# Nanobody substitutions against a Methylosinus DUF1844 protein

The starting design is a 117-residue nanobody that rests its three binding loops, CDR1, CDR2 and CDR3, on a largely helical DUF1844 domain-containing protein from Methylosinus. All structures and binding outcomes here are computed predictions, and none has been measured.

Target sequence: MSAKEPIEEDITQTTASFALYSAYRLIVVVALAGIPLDESRLRDLETEALIDAAEVMEDMRPKASREAISSGLSVARELFEKYRSWRNSA

Starting design: QVQLQESGGGLVEAGGSLRLSCLGSGLTSSILGMGWFRQAPGKEREFVASIILSIGITNYADSVKGRFTISRDNAKNTVYLQMSSLKPEDTAVYYCAGFLGSGETVWGQGTQVTVSS

The two are predicted to dock like this:
């Protein structure tokens, strides 16, 4: 029981962390490229970061629970939504 | 571990067209964006155009908008700069840049473009 629970939690946490790291790397590169981030581009960036995280997890952890990966993507998606909310209220 | 090689430079008459290529080799999956910069003799290097490889978003310097187009072929690890309506003021060494997620920038060796009047 405890071994399975930590493994599932690890997959969820790793997926969420990679999605956020992928987004960070894209934000850095967008800045280096001199490209301003409007709302449309931020949504594209989010979509790409989530896709990248899912692909990396499928490659690195091919036996990982799809539910745990999906849970991790949902965590990242919520943080993106909170960030967009914050930006739009200014 | 990432190398960039420009090609396609040369001599062209004003009003002409030229296409530059930038081929990436090595650990090219680490390159998330690419750009073109240029440096004329006695001037500072200036930004020309950029592209985010995964999503295709682009940016251009005002001086080249409407005349230059950056594009990509991710399958060939290549980025292009199509230059049209060339002017003598476009004469410069053109450098390809690769932007890594680490914040690092990798540069090519440069290719000379000369526009005669």
């Amino acid at each position: 029981m405890s071994a399975k629970e930590p493994i599932e939690e690890d997959i969820t946490q790793t997926t969420a962390s990679f999605a956020l790291y992928s987004a960070y790397r894209l934000i850095v590169v967008v800045a280096l490229a001199g490209i301003p981030l409007d709302e449309s581009r931020l949504r594209d960036l989010e979509t790409e970061a989530l896709i990248d995280a899912a692909e990396v997890m499928e490659d690195m952890r091919p036996k990982a629970s799809r539910e745990a990966i999906s849970s991790g993507l949902s965590v990242a998606r919520e943080l993106f939504e909170k960030y967009r909310s914050w930006r739009n209220s200014a | 571990q990432v190398q960039l090689q420009e090609s396609g430079g040369g001599l062209v008459e004003a009003g002409g067209s030229l296409r530059l290529s930038c081929l990436g080799s090595g650990l090219t999956s680490s390159i998330l964006g690419m750009g073109w910069f240029r440096q004329a003799p006695g001037k500072e290097r200036e930004f020309v155009a950029s592209i985010i490889l995964s999503i295709g978003i682009t940016n251009y310097a005002d001086s080249v908008k409407g005349r230059f187009t950056i594009s990509r072929d991710n399958a060939k690890n290549t980025v292009y700069l199509q230059m049209s309506s060339l002017k003598p003021e476009d004469t410069a060494v053109y450098y390809c840049a690769g932007f890594l997620g680490s914040g690092e920038t990798v540069w090519g060796q440069g290719t000379q473009v000369t526009v005669s009047s």

Residues are numbered sequentially along each chain, not by an antibody scheme.

In CDR1, binder Leu32 lies against target Arg25 and Val29. In CDR3, Phe99 covers target Val29, Leu32 and Ala33. CDR2 supplies the rest: Ile52 meets target Val29, Val30 and Ile35, Ile57 meets target Ile35 and Arg41, and Ser54 and Ile55 flank target Glu48. Binder Ser50 and Asn59 hydrogen-bond to the backbone of target Ala33 and Gly34, respectively.

Every substitution is in the binder. Each mutant is built on and compared with the working design, the best so far, and its substitutions are discarded unless it takes over that role.

## Tyrosine in place of Gly101

Q: What does this CDR3 substitution do to predicted binding?

A: It is greatly reduced. Gly101 only brushes target Arg25, Val28 and Val29, and with tyrosine no reliable pose emerges. The ring may lack room, or the loop may need glycine's flexibility.

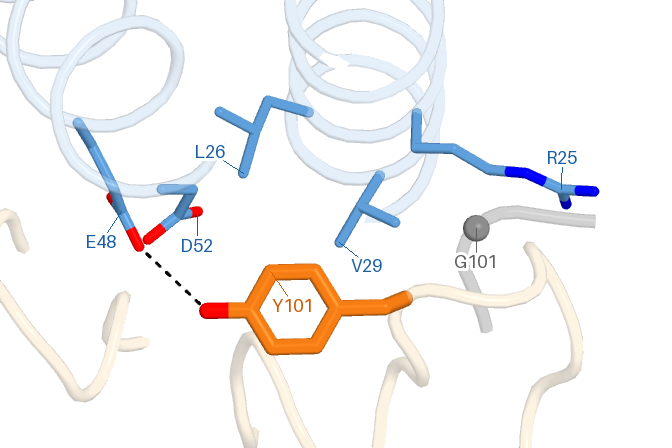
Tyrosine in place of Gly101 near target Arg25, Leu26 and Val29, with the old side chain gray, the new one orange and target residues blue. Each close-up shows one of several predicted models, with close polar atoms joined by dashes; the discussion ignores those that don't recur across predictions.

## Arginine in place of Ile55, phenylalanine in place of Thr58, arginine in place of Gly103

Q: How does this mutant of CDR2 and CDR3 fare?

A: Predicted binding is sharply reduced, and the docking becomes uncertain. Ile55 sits against target Glu48, while Thr58 and Gly103 are peripheral. Arginine could in principle pair with that glutamate, but three enlarged side chains obscure any individual effect.

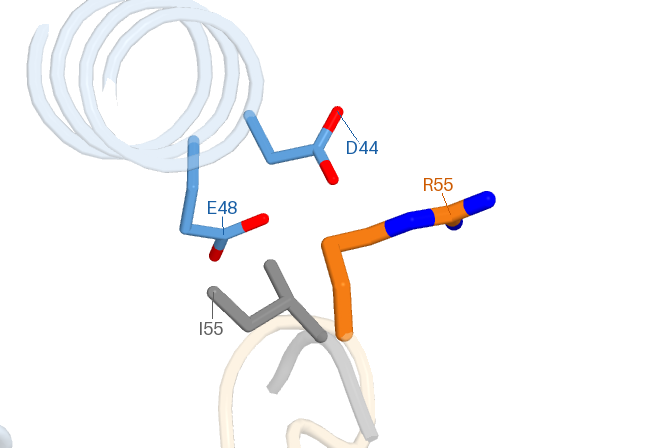
Arginine in place of Ile55, overlaid on the earlier pose, near target Asp44 and Glu48.

## Asparagine in place of Gly101, threonine in place of Gly103

Q: What follows when both CDR3 glycines gain polar side chains?

A: Predicted binding is much reduced, leaving no dependable pose. Both glycines skim the target around Val28. As with tyrosine at 101, crowding or a changed loop shape is plausible.

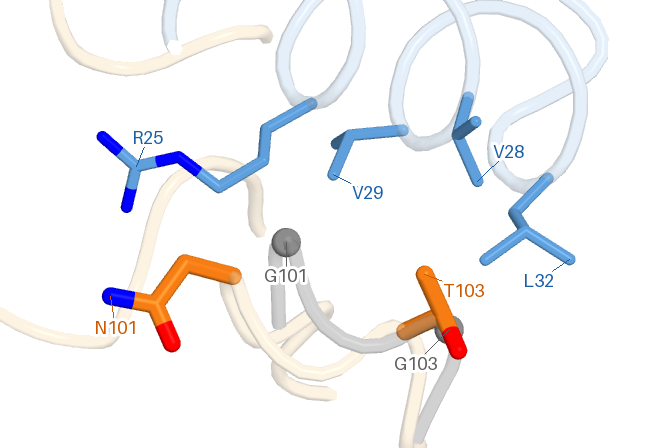
Asparagine in place of Gly101 and threonine in place of Gly103, near target Arg25, Val28, Val29 and Leu32.

## Tyrosine in place of Ser50, histidine in place of Ile55, tyrosine in place of Ile57

Q: What is the effect of three rings in CDR2?

A: The mutant has greatly reduced predicted binding and cannot be placed reliably. Ser50 fits against target Ala33, and the isoleucines against target Glu48, Ile35 and Arg41. Rings may overfill these sites, though none can be singled out.

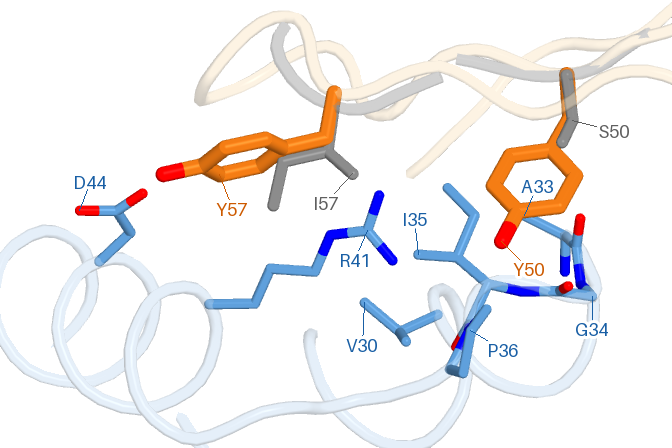
Tyrosines in place of Ser50 and Ile57, overlaid on the earlier pose, near target Ala33, Ile35 and Arg41.

## Arginine in place of Gly33, lysine in place of Ser50

Q: How do positive charges here in CDR1 and CDR2 affect predicted binding?

A: It is severely reduced, with no trustworthy pose. The original small residues face target Val29 and Ala33, a nonpolar patch that probably offers long, charged side chains neither space nor a partner.

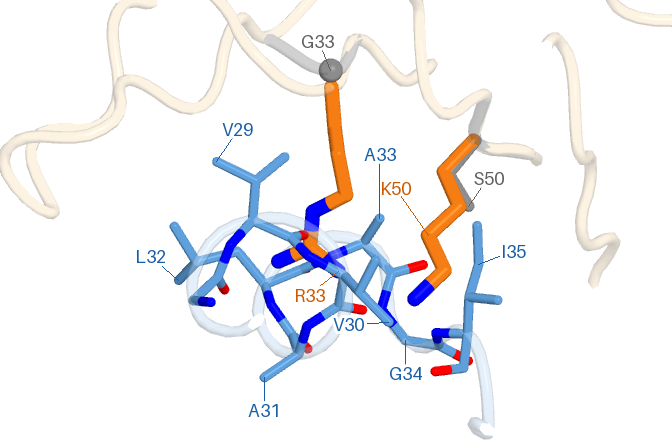
Arginine in place of Gly33 and lysine in place of Ser50, overlaid on the earlier pose, near target Val29 and Ala33.

## Glycine in place of Asn59

Q: What happens without this CDR2 side chain?

A: Predicted binding is essentially unchanged, and the working design keeps Asn59. The hydrogen bond to target Gly34 disappears, and glycine merely grazes target Ile35. Meanwhile binder Ile55 gains contact with target Leu45, so the bond may be minor or its loss offset.

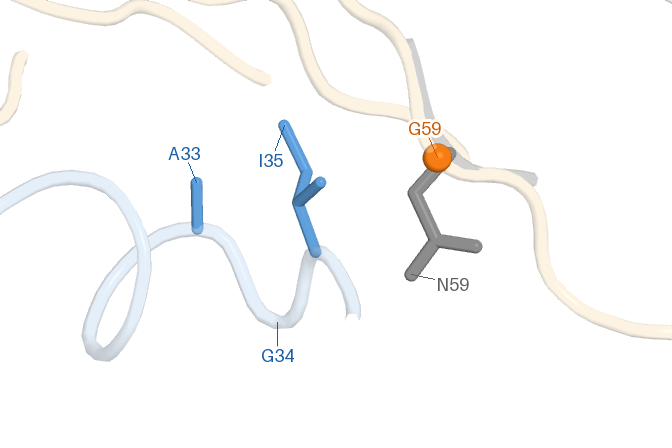
Glycine in place of Asn59, near target Ala33, Gly34 and Ile35.

## Aspartate in place of Ile57, isoleucine in place of Leu100, proline in place of Thr105

Q: Where does this CDR2 and CDR3 combination leave predicted binding?

A: Heavily reduced, with the pose unresolved. Aspartate might pair with target Arg41, but it gives up Ile57's nonpolar surface against target Ile35. Leu100 and Thr105 hardly reach the target, yet replacing them, especially with proline, could distort CDR3.

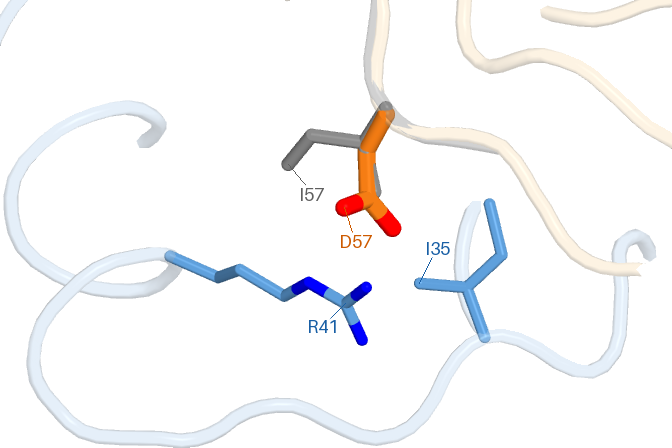
Aspartate in place of Ile57, overlaid on the earlier pose, near target Ile35 and Arg41.

## Leucine in place of Ile52, isoleucine in place of Ser54, arginine in place of Phe99

Q: What comes of these substitutions in CDR2 and CDR3?

A: Predicted binding is strongly reduced, and no clear docking remains. Arginine brings charge where Phe99 covers nonpolar target Val29, Leu32 and Ala33. That is one plausible cause, alongside a reshaped side chain by target Val30 and a greasy one by target Glu48.

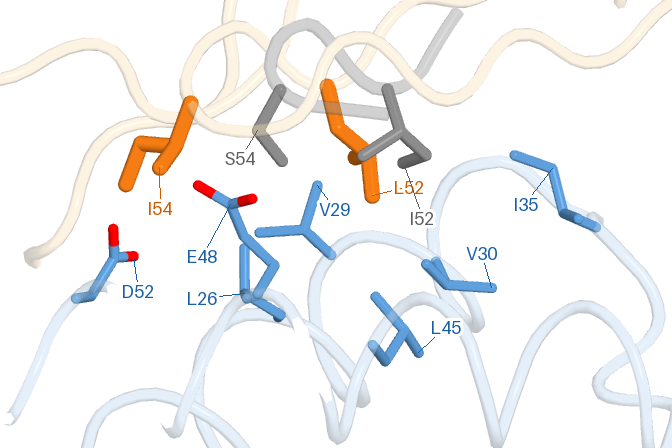
Leucine in place of Ile52 and isoleucine in place of Ser54, near target Val29, Val30, Ile35 and Glu48.

## Valine in place of Ile52, leucine in place of Ile55, tyrosine in place of Phe99

Q: What comes of this set in CDR2 and CDR3?

A: Predicted binding is improved, and this mutant becomes the working design. Val52 keeps target Val29 and Val30 but releases Ile35. Leu55 adds target Leu45 to the contact with Glu48, and Tyr99 covers the same residues as phenylalanine. The nonpolar fit may be better, but the credit cannot be divided.

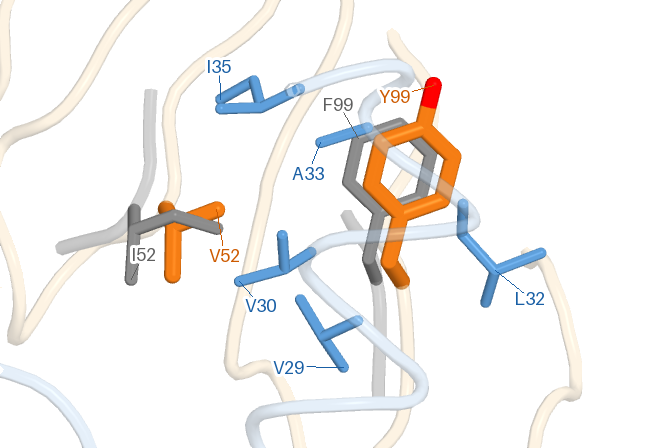
Valine in place of Ile52 and tyrosine in place of Phe99, near target Val29, Val30, Leu32, Ala33 and Ile35.

## Isoleucine in place of Leu32, arginine in place of Ser50

Q: How does this CDR1 and CDR2 pair perform?

A: Predicted binding is greatly reduced, without a credible pose. Arginine probably cannot fit where serine bonds to target Ala33. Isoleucine's different branching could also disturb the contact with target Arg25 and Val29.

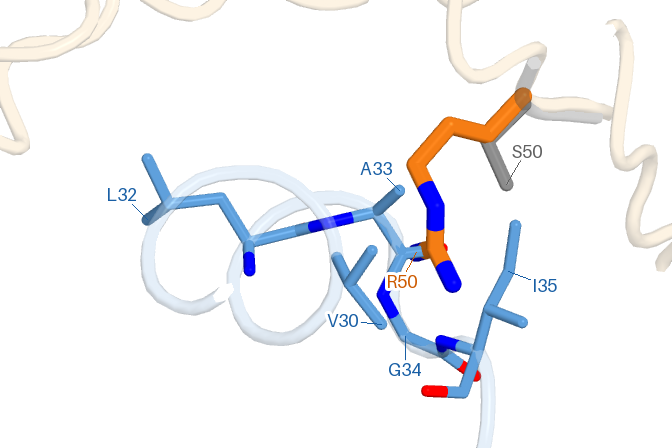
Arginine in place of Ser50, overlaid on the earlier pose, near target Ala33, Gly34 and Ile35.

## Aspartate in place of Ile57, arginine in place of Tyr99, phenylalanine in place of Leu100

Q: What do two charges and a ring across CDR2 and CDR3 produce?

A: Much reduced predicted binding, and an unsettled pose. Ile57 and Tyr99 cover target Ile35 and the patch around target Val29, where burying charge is likely costly. The ring at the marginal position 100 cannot be judged separately.

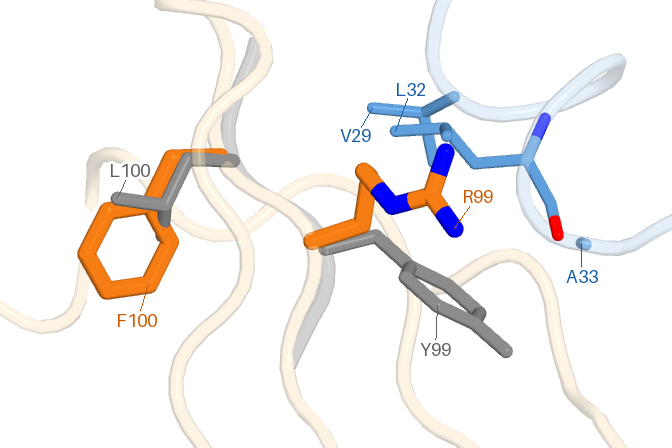
Arginine in place of Tyr99 and phenylalanine in place of Leu100, overlaid on the earlier pose, near target Val29, Leu32 and Ala33.

## Tyrosine in place of Ser50, leucine in place of Thr58, tryptophan in place of Tyr99

Q: What does added bulk in CDR2 and CDR3 do?

A: Predicted binding is sharply reduced, and the binder's placement is doubtful. Ser50 and Tyr99 both touch target Ala33, so enlarging both may crowd it. Thr58 has only slight contact with target Ile35.

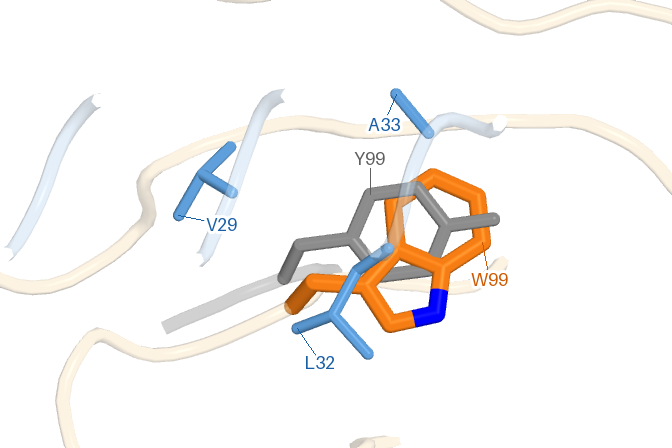
Tryptophan in place of Tyr99, overlaid on the earlier pose, near target Val29, Leu32 and Ala33.

## Asparagine in place of Val52, glycine in place of Tyr99

Q: How does predicted binding respond to this CDR2 and CDR3 pair?

A: It is severely reduced, with no reliable complex. Both original residues lie on target Val29. Making one polar and removing the other's ring probably strips away much of the hydrophobic contact.

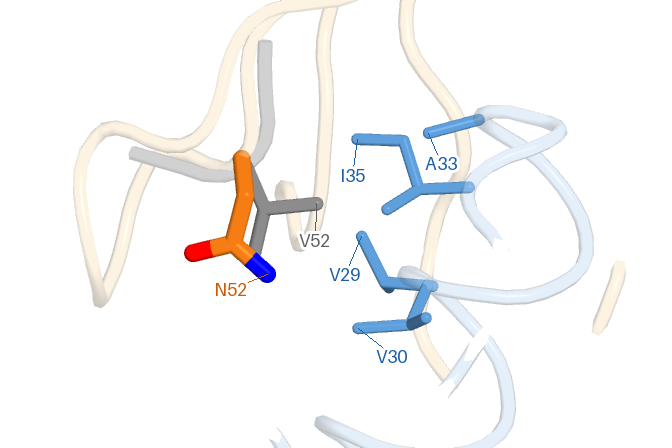
Asparagine in place of Val52, overlaid on the earlier pose, near target Val29, Val30, Ala33 and Ile35.

## Phenylalanine in place of Leu32, phenylalanine in place of Tyr99

Q: How does the mutant with phenylalanines in CDR1 and CDR3 compare?

A: Its predicted binding is greatly reduced and its pose uncertain. Phe99 sits comfortably in the starting design, so suspicion falls on Phe32, at the site facing target Arg25 and Val29, or on the combination. The contacts do not explain it.

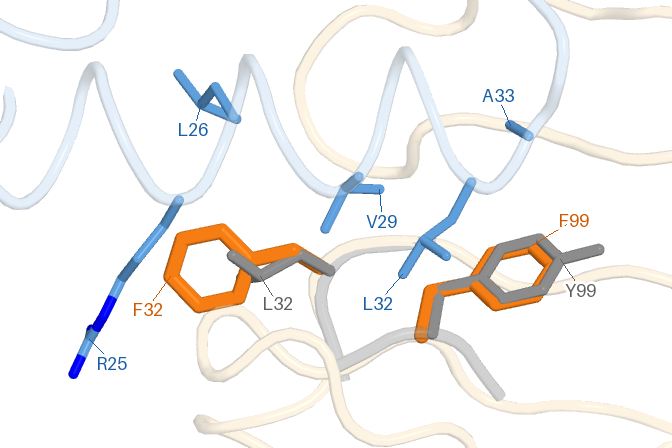
Phenylalanines in place of Leu32 and Tyr99, near target Arg25, Val29, Leu32 and Ala33.

## Isoleucine in place of Gly103

Q: What does a branched side chain here in CDR3 do?

A: Predicted binding is reduced. Glycine skims target Val28 and Leu32, whereas isoleucine only skims Val28. Binder Asn59 gains a hydrogen bond to target Ala33's backbone, but the added bulk makes no real packing and may strain the loop.

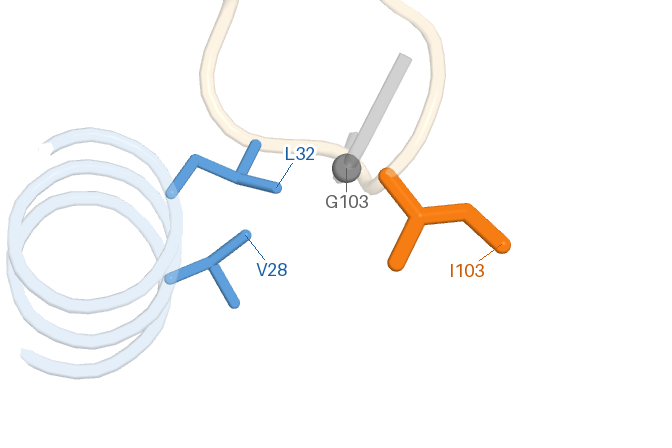
Isoleucine in place of Gly103, near target Val28 and Leu32.

## Aspartate in place of Ser50, asparagine in place of Glu104

Q: What results from removing a CDR3 acid and adding one in CDR2?

A: Predicted binding is strongly reduced, and no convincing pose forms. Glu104 scarcely meets target Leu32, making position 50 the likelier cause. Aspartate would bury a charge by target Ala33 and cannot donate a hydrogen bond as serine can.

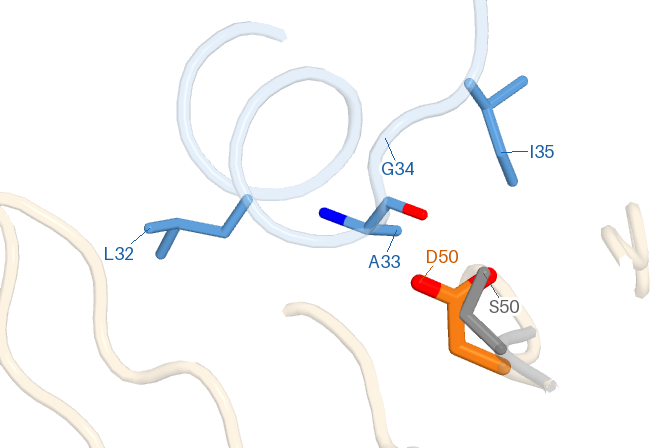
Aspartate in place of Ser50, overlaid on the earlier pose, near target Ala33, Gly34 and Ile35.

## Arginine in place of Ser54

Q: What does a positive charge here in CDR2 do?

A: Predicted binding is improved, making this the working design. Serine only rests against target Glu48. Arginine packs against target Glu48 and Asp52 and forms salt bridges with both and with target Glu55. Charge complementarity is the likely reason.

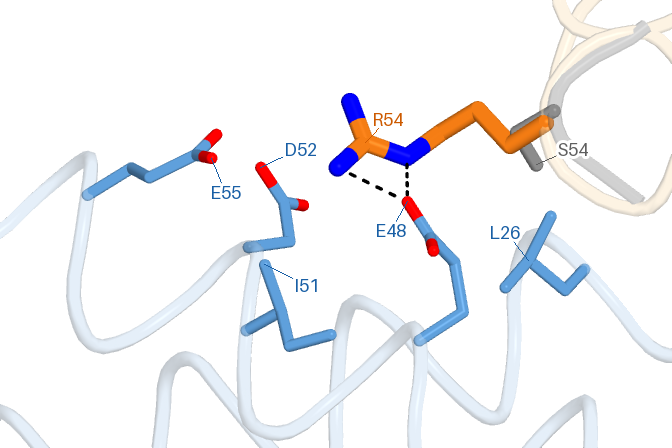
Arginine in place of Ser54, near target Glu48, Asp52 and Glu55.

## Tryptophan in place of Leu32, leucine in place of Ile57

Q: What follows from these substitutions in CDR1 and CDR2?

A: The mutant has improved predicted binding and becomes the working design. Trp32 keeps target Arg25 and Val29 and adds Ser22 and Leu26, while Leu57 retains target Ile35 and Arg41. Binder Leu55 also gains target Leu26, and Asn59 bonds to target Ala33's backbone. Tryptophan's broad face may contribute, but it is not tested alone, and the phenylalanine mutant cautions against crediting bulk itself.

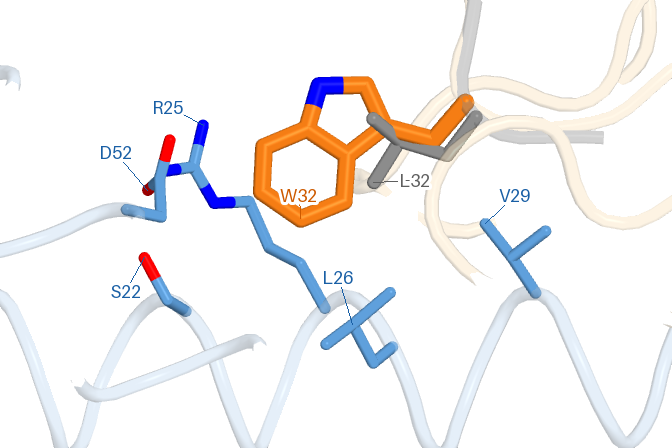
Tryptophan in place of Leu32, near target Ser22, Arg25, Leu26 and Val29.

## Isoleucine in place of Val52

Q: What happens when this CDR2 position regains its starting residue?

A: Predicted binding is greatly reduced. Isoleucine adds target Ala33 and Ile35 to Val29 and Val30, and binder Leu55 picks up target Asp44. However, Leu55 loses target Leu26, Asn59 loses its bond to target Ala33, and Tyr99 loses target Val29. In this setting, one extra carbon seems to shift the neighboring contacts.

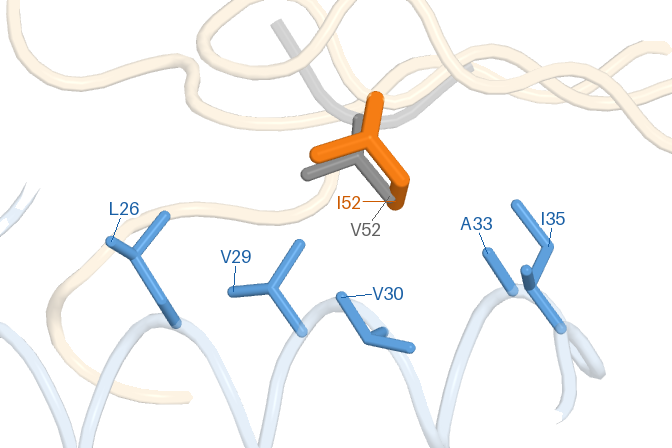
Isoleucine in place of Val52, near target Val29, Val30, Ala33 and Ile35.

## What the target wants from a binder

The best design carries Trp32, Val52, Arg54, Leu55, Leu57 and Tyr99. Its predicted binding is greatly improved over the start, with moderate confidence in the modelled interface.

Final design: QVQLQESGGGLVEAGGSLRLSCLGSGLTSSIWGMGWFRQAPGKEREFVASIVLRLGLTNYADSVKGRFTISRDNAKNTVYLQMSSLKPEDTAVYYCAGYLGSGETVWGQGTQVTVSS

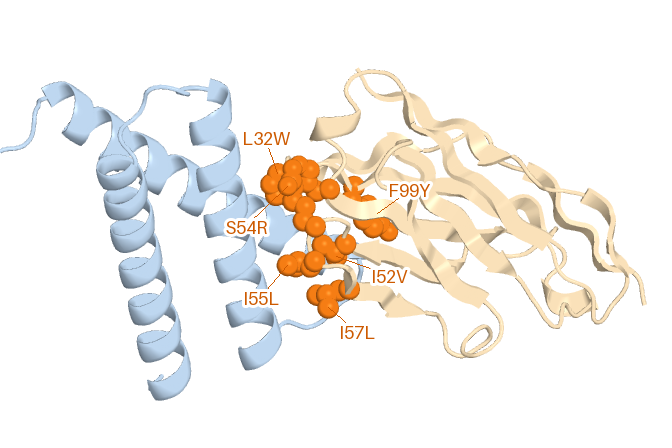
The final complex, with the target pale blue, the binder pale orange and side chains that differ from the start as orange spheres.

The predictions favor closely fitted hydrophobic cover around target Val29: tryptophan at binder position 32, compact valine at 52 and tyrosine at 99. Leucines at 55 and 57 extend that cover to target Leu26, Leu45 and Ile35. Positive charge is favored at 54, where arginine pairs with target Glu48 and Asp52. Small, polar Ser50 suits the backbone of target Ala33, while Asn59 adds backbone bonds but seems dispensable in the starting design.

The predictions argue against replacing Gly101 or Gly103, and against isoleucine at 52 in the final setting. They also disfavor bulk or charge at 50 and charge at 57 or 99, although that evidence comes only from combined substitutions.